# Side-chain substitutions in a nanobody against RecO

The target was the DNA repair protein RecO from an Oscillospiraceae bacterium.

Target sequence: MVNETQNRITTEALVIKEMKLGESDRLVTLFTRDYGIIRAFAAGAANVKSRRCTATSLLTYSSFTIVKKKDIYKIREAAPIRVFFRLGCDIEQLALAQYFCELSYVFVSSGVPDGEFLRLILNSLHFLTSAKRTPPLLKAVTELRAAAISGYMPDLVACGGCGKFEDRVMYFDPLGGRIYCTGCKPADIRLIPLEPTLLKAMRHIVYSELEKLYSFTLPDDTAKRLADITGEYITLQTDHRFTALDFYNTVKEK

Starting nanobody, numbered sequentially along the chain: QVQLVESGGGLVQPGGSLRLSCAASGSLAGFIVTGWYRQAPGEQRESVASMVLEAYTIYADSVKGRFTISRDNAKNTVALQMNSLKPEDTAVYYCHAVSEYGFDDLEYWGQGTQVTVSS

Structure prediction before any mutation:
Amino acid sequence: MVNETQNRITTEALVIKEMKLGESDRLVTLFTRDYGIIRAFAAGAANVKSRRCTATSLLTYSSFTIVKKKDIYKIREAAPIRVFFRLGCDIEQLALAQYFCELSYVFVSSGVPDGEFLRLILNSLHFLTSAKRTPPLLKAVTELRAAAISGYMPDLVACGGCGKFEDRVMYFDPLGGRIYCTGCKPADIRLIPLEPTLLKAMRHIVYSELEKLYSFTLPDDTAKRLADITGEYITLQTDHRFTALDFYNTVKEK
Amino acid sequence: QVQLVESGGGLVQPGGSLRLSCAASGSLAGFIVTGWYRQAPGEQRESVASMVLEAYTIYADSVKGRFTISRDNAKNTVALQMNSLKPEDTAVYYCHAVSEYGFDDLEYWGQGTQVTVSS
């Protein structure tokens, strides 16, 4: 029996964190289309092979009917739309997918919808789990684009000193979020040299339309270097330690 | 940094009652789950009772109607009232809590208190 006013809402959401409670229940963290990040209780969701079990599983995109009662959201109905991961998947891919969930948690505010960010994450999971792009490339694309749309966009248009568009090498300042040509580069700060292939990739990731974001590839060694640069950038800009990133770095192949 | 200390265990006859208490060394404010697990010799640790966000309680089927979990935020304690005890309730009972730490959830466990139900 409900003793207070019930507000029933329906939304779609990615399950970015799950915890089993007792023998059969779950507490889940949802990146919702309409309400940002919320936490919700799902009675009976841990029962094996039920529709509710699938719909509340980590890295599943689902439709939910939710009731808020006092300080807790309760899931009343759940139906899976897309399952990105199943048991027995590649540990490196799973670790990277969990890092994308952490990015969402860090950048997306509770109660504030962010459709652009959600689309980015869902697309990155699609390419990752369908093996259409390599983990290093997807890490780089997802990290740098997430930063760009969340208030940490680097200025990669031209040299910060003289306005030159191209040079044999441009120097990236990851703390300042800008590039310099050889003639303008400061002597007393950390700079990362970018050969033309790397600079072109970074400009594509920051400035292209979402529909074209995933339309390029790189040699594996170049993708790994790019992923290191984008990782340094997001860490410096946010001053945040991403624990799922640490795990990914532990499990990835060398 | 929170330490959990259980008390109230002991020897009791079948049909009897015990009240377990779990005291936290720091604030339980911000804990999203508090609860009790138990482990009998040679068995896996199993959930007994949990409280989610001080609002929703979950009980194992084997203890429903006999055990009641409660929480006292002023004293930073979680209690388990155990009535109508049976020999199969004999186990070490562990206090359990979960807090948020950024994206991660942190689990805390007490050291356990023995409950023995025997004639």

All structures and effects on binding were computed, and none was tested experimentally.

## A55I

We began with A55I in CDR2, which was predicted to improve binding. The binder's Ala55 had made no lasting contact, whereas isoleucine reached RecO's Lys69, Lys70 and Ile72. Remember that a lysine carries its charge at the end of a hydrocarbon chain, so this patch probably offered a useful nonpolar surface. This variant became the parent.

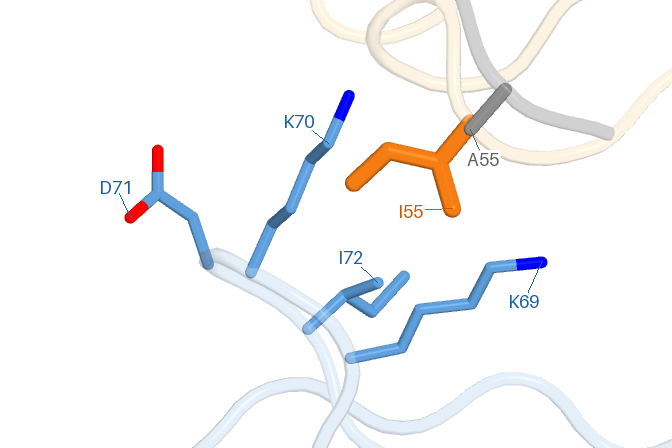
A55I beside RecO's Lys69, Lys70 and Ile72, with the old side chain gray, the new one orange and target residues blue. Here and below, any dashes link polar atoms that lie close in one sampled model; the description keeps to bonds found in a majority of the models.

## Y56F

Next door, Y56F left predicted binding essentially unchanged. Without its hydroxyl, the ring still lay against the target's Phe41, Ile72 and Lys74, though it lost Lys69. That suggested the ring did most of the work, and the parent was kept.

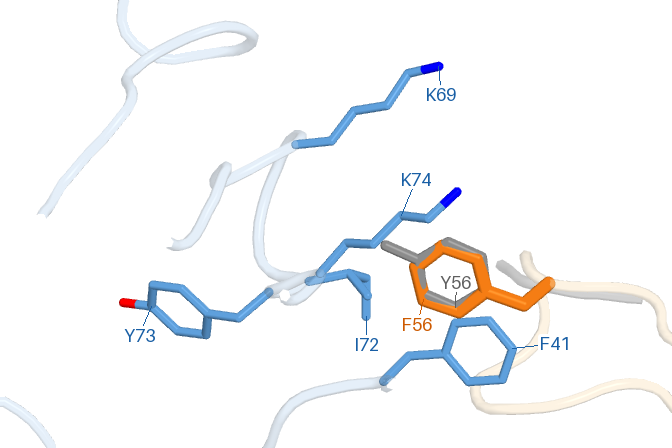
Y56F with the target's Phe41, Lys69, Ile72 and Lys74.

## I58V and F103Y

The variant carrying I58V in CDR2 and F103Y in CDR3 was predicted to bind about as well as the parent. The shorter Val58 stayed against RecO's Phe41 and exchanged its Leu21 for Asp25.

The binder's Tyr103 kept the phenylalanine's place among the target's Lys17, Cys101, Glu102 and Tyr105, while packing against Ile16 gave way to a hydrogen bond with that residue's backbone. With no clear net benefit, the pair was set aside.

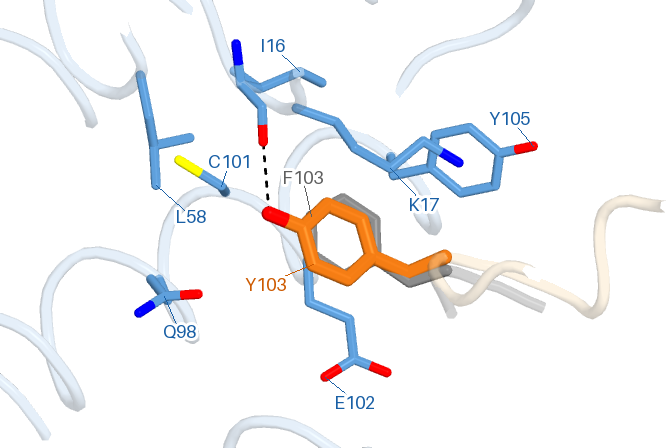
F103Y among RecO's Ile16, Lys17, Cys101, Glu102 and Tyr105.

## I58P and F103Y

Pairing I58P with F103Y was predicted to impair binding. The binder's Tyr103 behaved as before, but Pro58 lost the target's Leu21 and Phe41 and only grazed Asp25. Since this variant differed from the previous one only at position 58, we could trace the decline to proline. Lost packing was a plausible cause, as was proline's restricted backbone. The parent stayed.

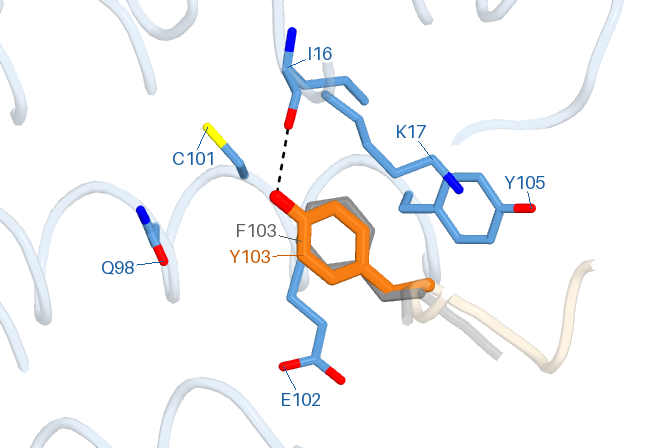
F103Y with the target's Ile16, Lys17, Gln98, Cys101, Glu102 and Tyr105.

## G30S and L53G

G30S in CDR1 with L53G in CDR2 made little difference to predicted binding. Neither glycine nor serine at binder position 30 engaged the target steadily. The binder's Leu53 had only brushed RecO's Arg39, so removing its side chain apparently cost little. Neither substitution was carried forward.

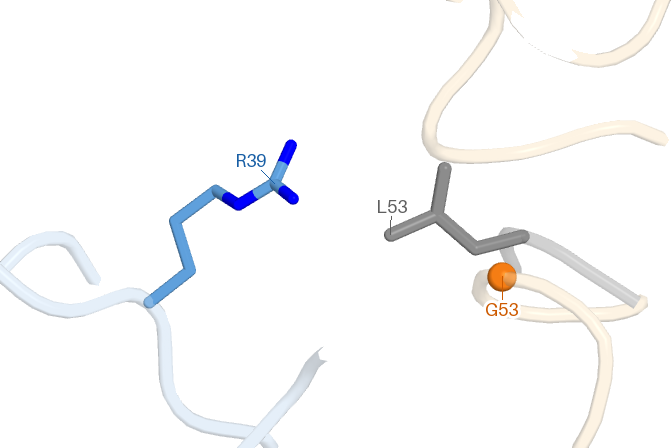
L53G near RecO's Arg39.

## V52H and D105E

With V52H in CDR2 and D105E in CDR3, the nanobody was predicted to bind far worse, and both were dropped. Its Glu105 preserved the aspartate's salt bridge to RecO's Lys17. His52, however, met the target's Leu21 and Phe41, where valine had rested on Leu27. The binder's Val33, Ser47 and Ile55 also lost touch with RecO's Leu21, Gly22 and Lys70, respectively.

A larger, more polar ring may have unsettled this hydrophobic patch, although neither substitution was tried alone.

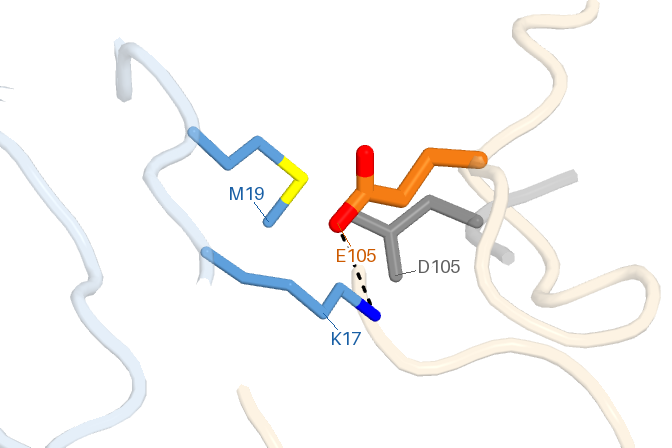
D105E beside the target's Lys17 and Met19.

## Y56F, I58V and F103Y

Together, Y56F, I58V and F103Y were predicted to improve binding, and all three joined Ile55 in a new parent. The binder's Phe56 lay against RecO's Phe41, Ile72 and Lys74, Val58 also touched that phenylalanine, and Tyr103 again hydrogen-bonded to the backbone of the target's Ile16.

Notice that we had seen these substitutions in two separate variants, each roughly neutral. Small benefits may have added up, but the contacts did not reveal why the combination did better.

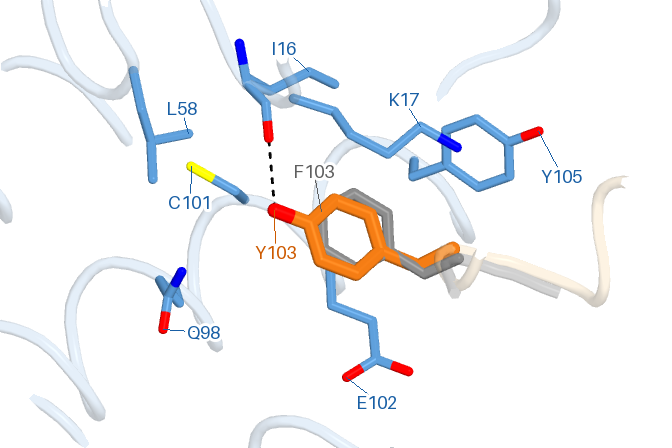
F103Y surrounded by RecO's Ile16, Lys17, Cys101, Glu102 and Tyr105.

## F56Y, V58Y and G102M

Combining F56Y and V58Y with G102M in CDR3 was predicted to impair binding severely. The nanobody could not be placed reliably on RecO, so we had no new contacts to read.

Tyrosine had already been tolerated at binder position 56, which cast suspicion on the added bulk at 58 or 102. In the parent, which was retained, Val58 touched the target's Phe41, and Gly102 formed a backbone hydrogen bond with the target's Tyr105.

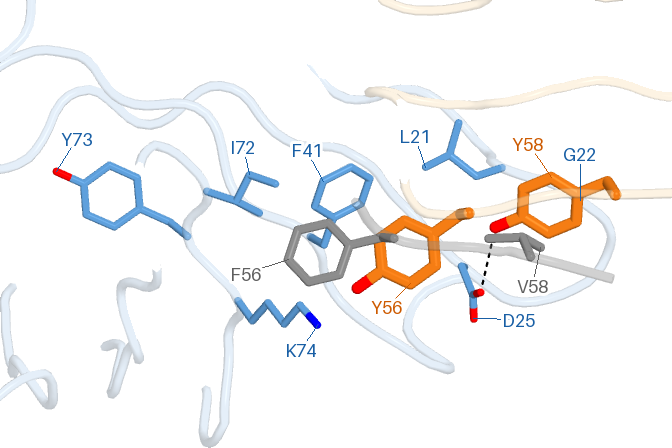
F56Y and V58Y with RecO's Leu21, Asp25, Phe41, Ile72 and Lys74.

## F56M

F56M was predicted to be about neutral for binding. Methionine kept the ring's contacts with RecO's Phe41 and Ile72 but gave up Lys74. A flexible hydrophobic chain could apparently stand in for an aromatic one here, though the parent kept its Phe56.

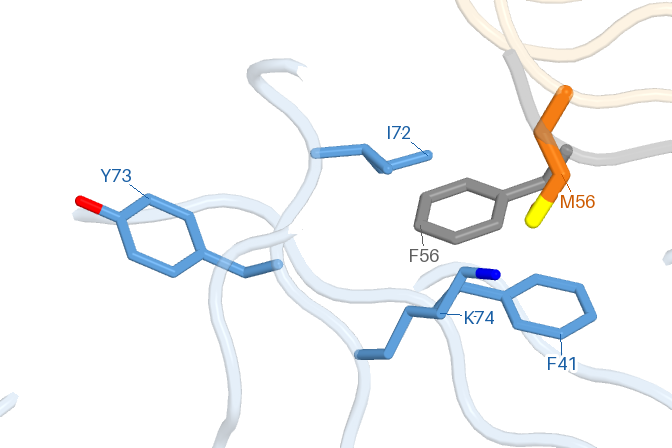
F56M beside the target's Phe41, Ile72, Tyr73 and Lys74.

## V58Y

On its own, V58Y gave a variant predicted to bind far worse, and it was discarded. Locally the tyrosine looked attractive: it kept RecO's Phe41, reached Leu21 and hydrogen-bonded to Asp25. But look at the rest of the binder, where Val33 lost the target's Leu21, and Val52 and Leu53 lost the target's Leu27.

The large ring probably gained its contacts by displacing others. This substitution could also have been enough to account for the earlier decline with F56Y and G102M.

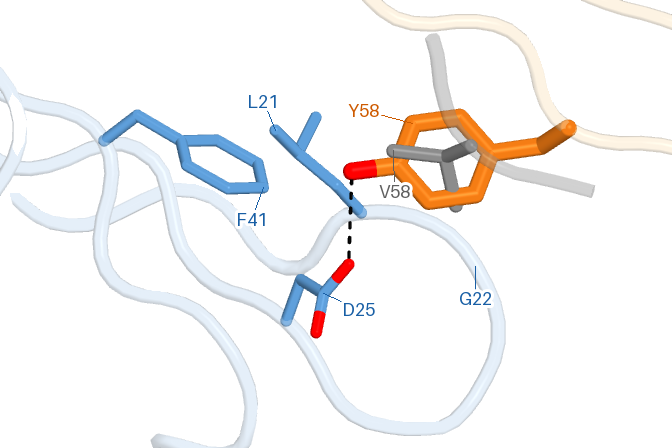
V58Y with RecO's Leu21, Gly22, Asp25 and Phe41.

## F56L, G102V and D104I

A large loss of predicted binding followed F56L, G102V and D104I, leaving the parent in place. The binder's Leu56 touched RecO's Phe41 and Ile72, much as methionine had, although neighboring Ile55 lost that isoleucine. Val102 retained the backbone hydrogen bond to the target's Tyr105 and added contact with its His240.

The binder's Ile104 still touched RecO's Thr243 but could not replace the aspartate's hydrogen bond. Losing that bond, or constraining the loop by replacing glycine, might have been costly, but we could not separate the effects.

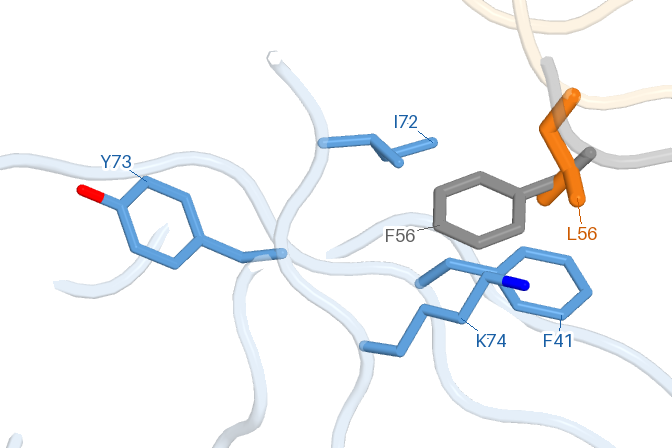
F56L near the target's Phe41, Ile72, Tyr73 and Lys74.

## V33F, E100D and G102W

V33F in CDR1, with E100D and G102W in CDR3, was predicted to impair binding greatly, and none was kept. No dependable arrangement of the complex emerged.

In the parent, Val33 rested on RecO's Leu21, and Glu100 formed salt bridges with RecO's Lys17 and Arg39. A shorter aspartate might have struggled to reach both charges, and large rings at binder positions 33 and 102 might not have fitted. Every variant replacing Gly102 fared badly, but each carried other substitutions too.

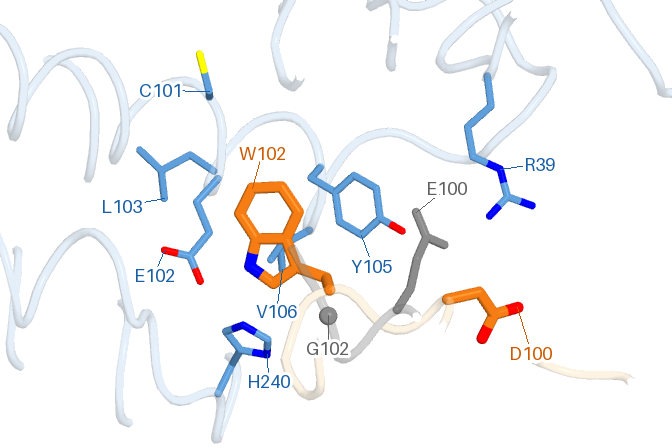
G102W and E100D laid onto the parent's pose, with RecO's Arg39, Glu102, Tyr105 and His240.

## I32L and E54D

The variant with I32L in CDR1 and E54D in CDR2 was predicted to bind better, and it became the parent. The binder's Ile32 had only skimmed the target's Met19, Leu27 and Arg39, whereas leucine settled against Leu27 and Arg39. Elsewhere, the binder's Ile55 and Phe56 regained RecO's Lys69, and Ile55 also regained Lys70.

Binder position 54 had no stable contact with either acid. Leucine's different branching offered the more direct explanation, but an indirect effect of Asp54 on CDR2 remained possible.

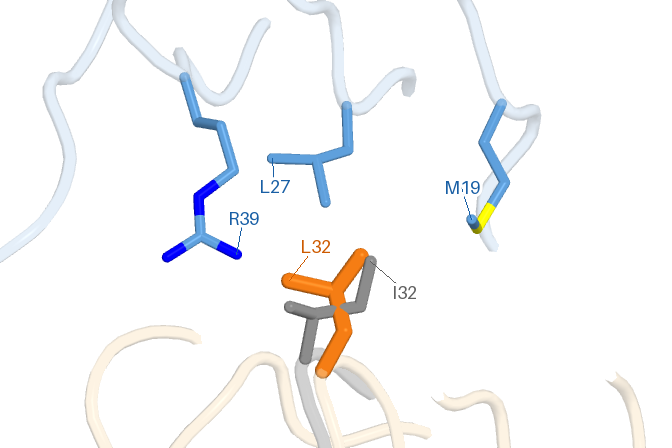
I32L beside RecO's Met19, Leu27 and Arg39.

## Y103D

Y103D was predicted to impair binding sharply and was not adopted. Aspartate lost the tyrosine's hydrogen bonds to RecO's Ile16 and Lys17, along with its packing against Lys17, Cys101 and Tyr105. It also put a negative charge beside the target's Glu102. Vacating the aromatic site and introducing repulsion probably both contributed.

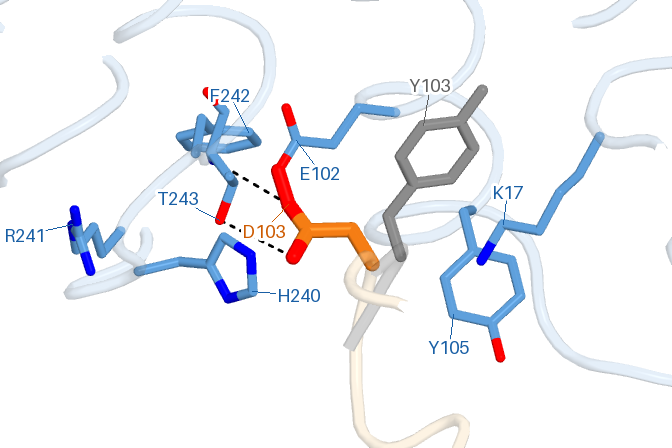
Y103D with the target's Lys17, Glu102, Tyr105 and Thr243.

## The resulting design and what RecO favored

The best design carried I32L, E54D, A55I, Y56F, I58V and F103Y. It was predicted to bind far better than the starting nanobody, with a confidently modeled interface.

Final sequence: QVQLVESGGGLVQPGGSLRLSCAASGSLAGFLVTGWYRQAPGEQRESVASMVLDIFTVYADSVKGRFTISRDNAKNTVALQMNSLKPEDTAVYYCHAVSEYGYDDLEYWGQGTQVTVSS

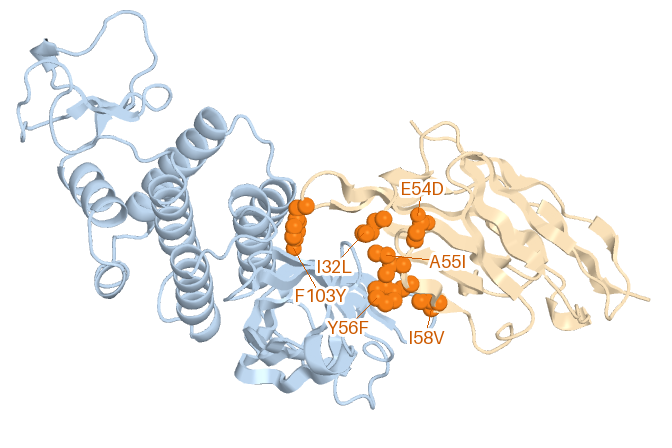
The whole final complex, with RecO pale blue, the nanobody pale orange and side chains that differ from the start as orange spheres.

So what did this target want? In CDR1 and CDR2, the predictions favored hydrophobic side chains of fitting size. The binder's Leu32, Val33, Val52 and Val58 covered RecO's Leu21, Leu27 and Phe41, while Ile55 and Phe56 met the target's Ile72 and nearby lysines. Binder position 56 also tolerated tyrosine or methionine, but position 58 did best with a compact, branched chain.

In CDR3, the predictions favored an aromatic ring at 103, with tyrosine able to bond to the backbone of RecO's Ile16. The best design also kept Gly102 and its acidic neighbors: Glu100 paired with the target's Lys17 and Arg39, Asp105 with that same lysine, and Asp104 with the target's Thr243.

The predictions argued most clearly against proline or tyrosine at binder position 58 and aspartate at 103. More tentatively, because these came only in combinations, they discouraged enlarging the binder's Val33, Val52 or Gly102, shortening Glu100, or giving up the hydrogen bond from Asp104.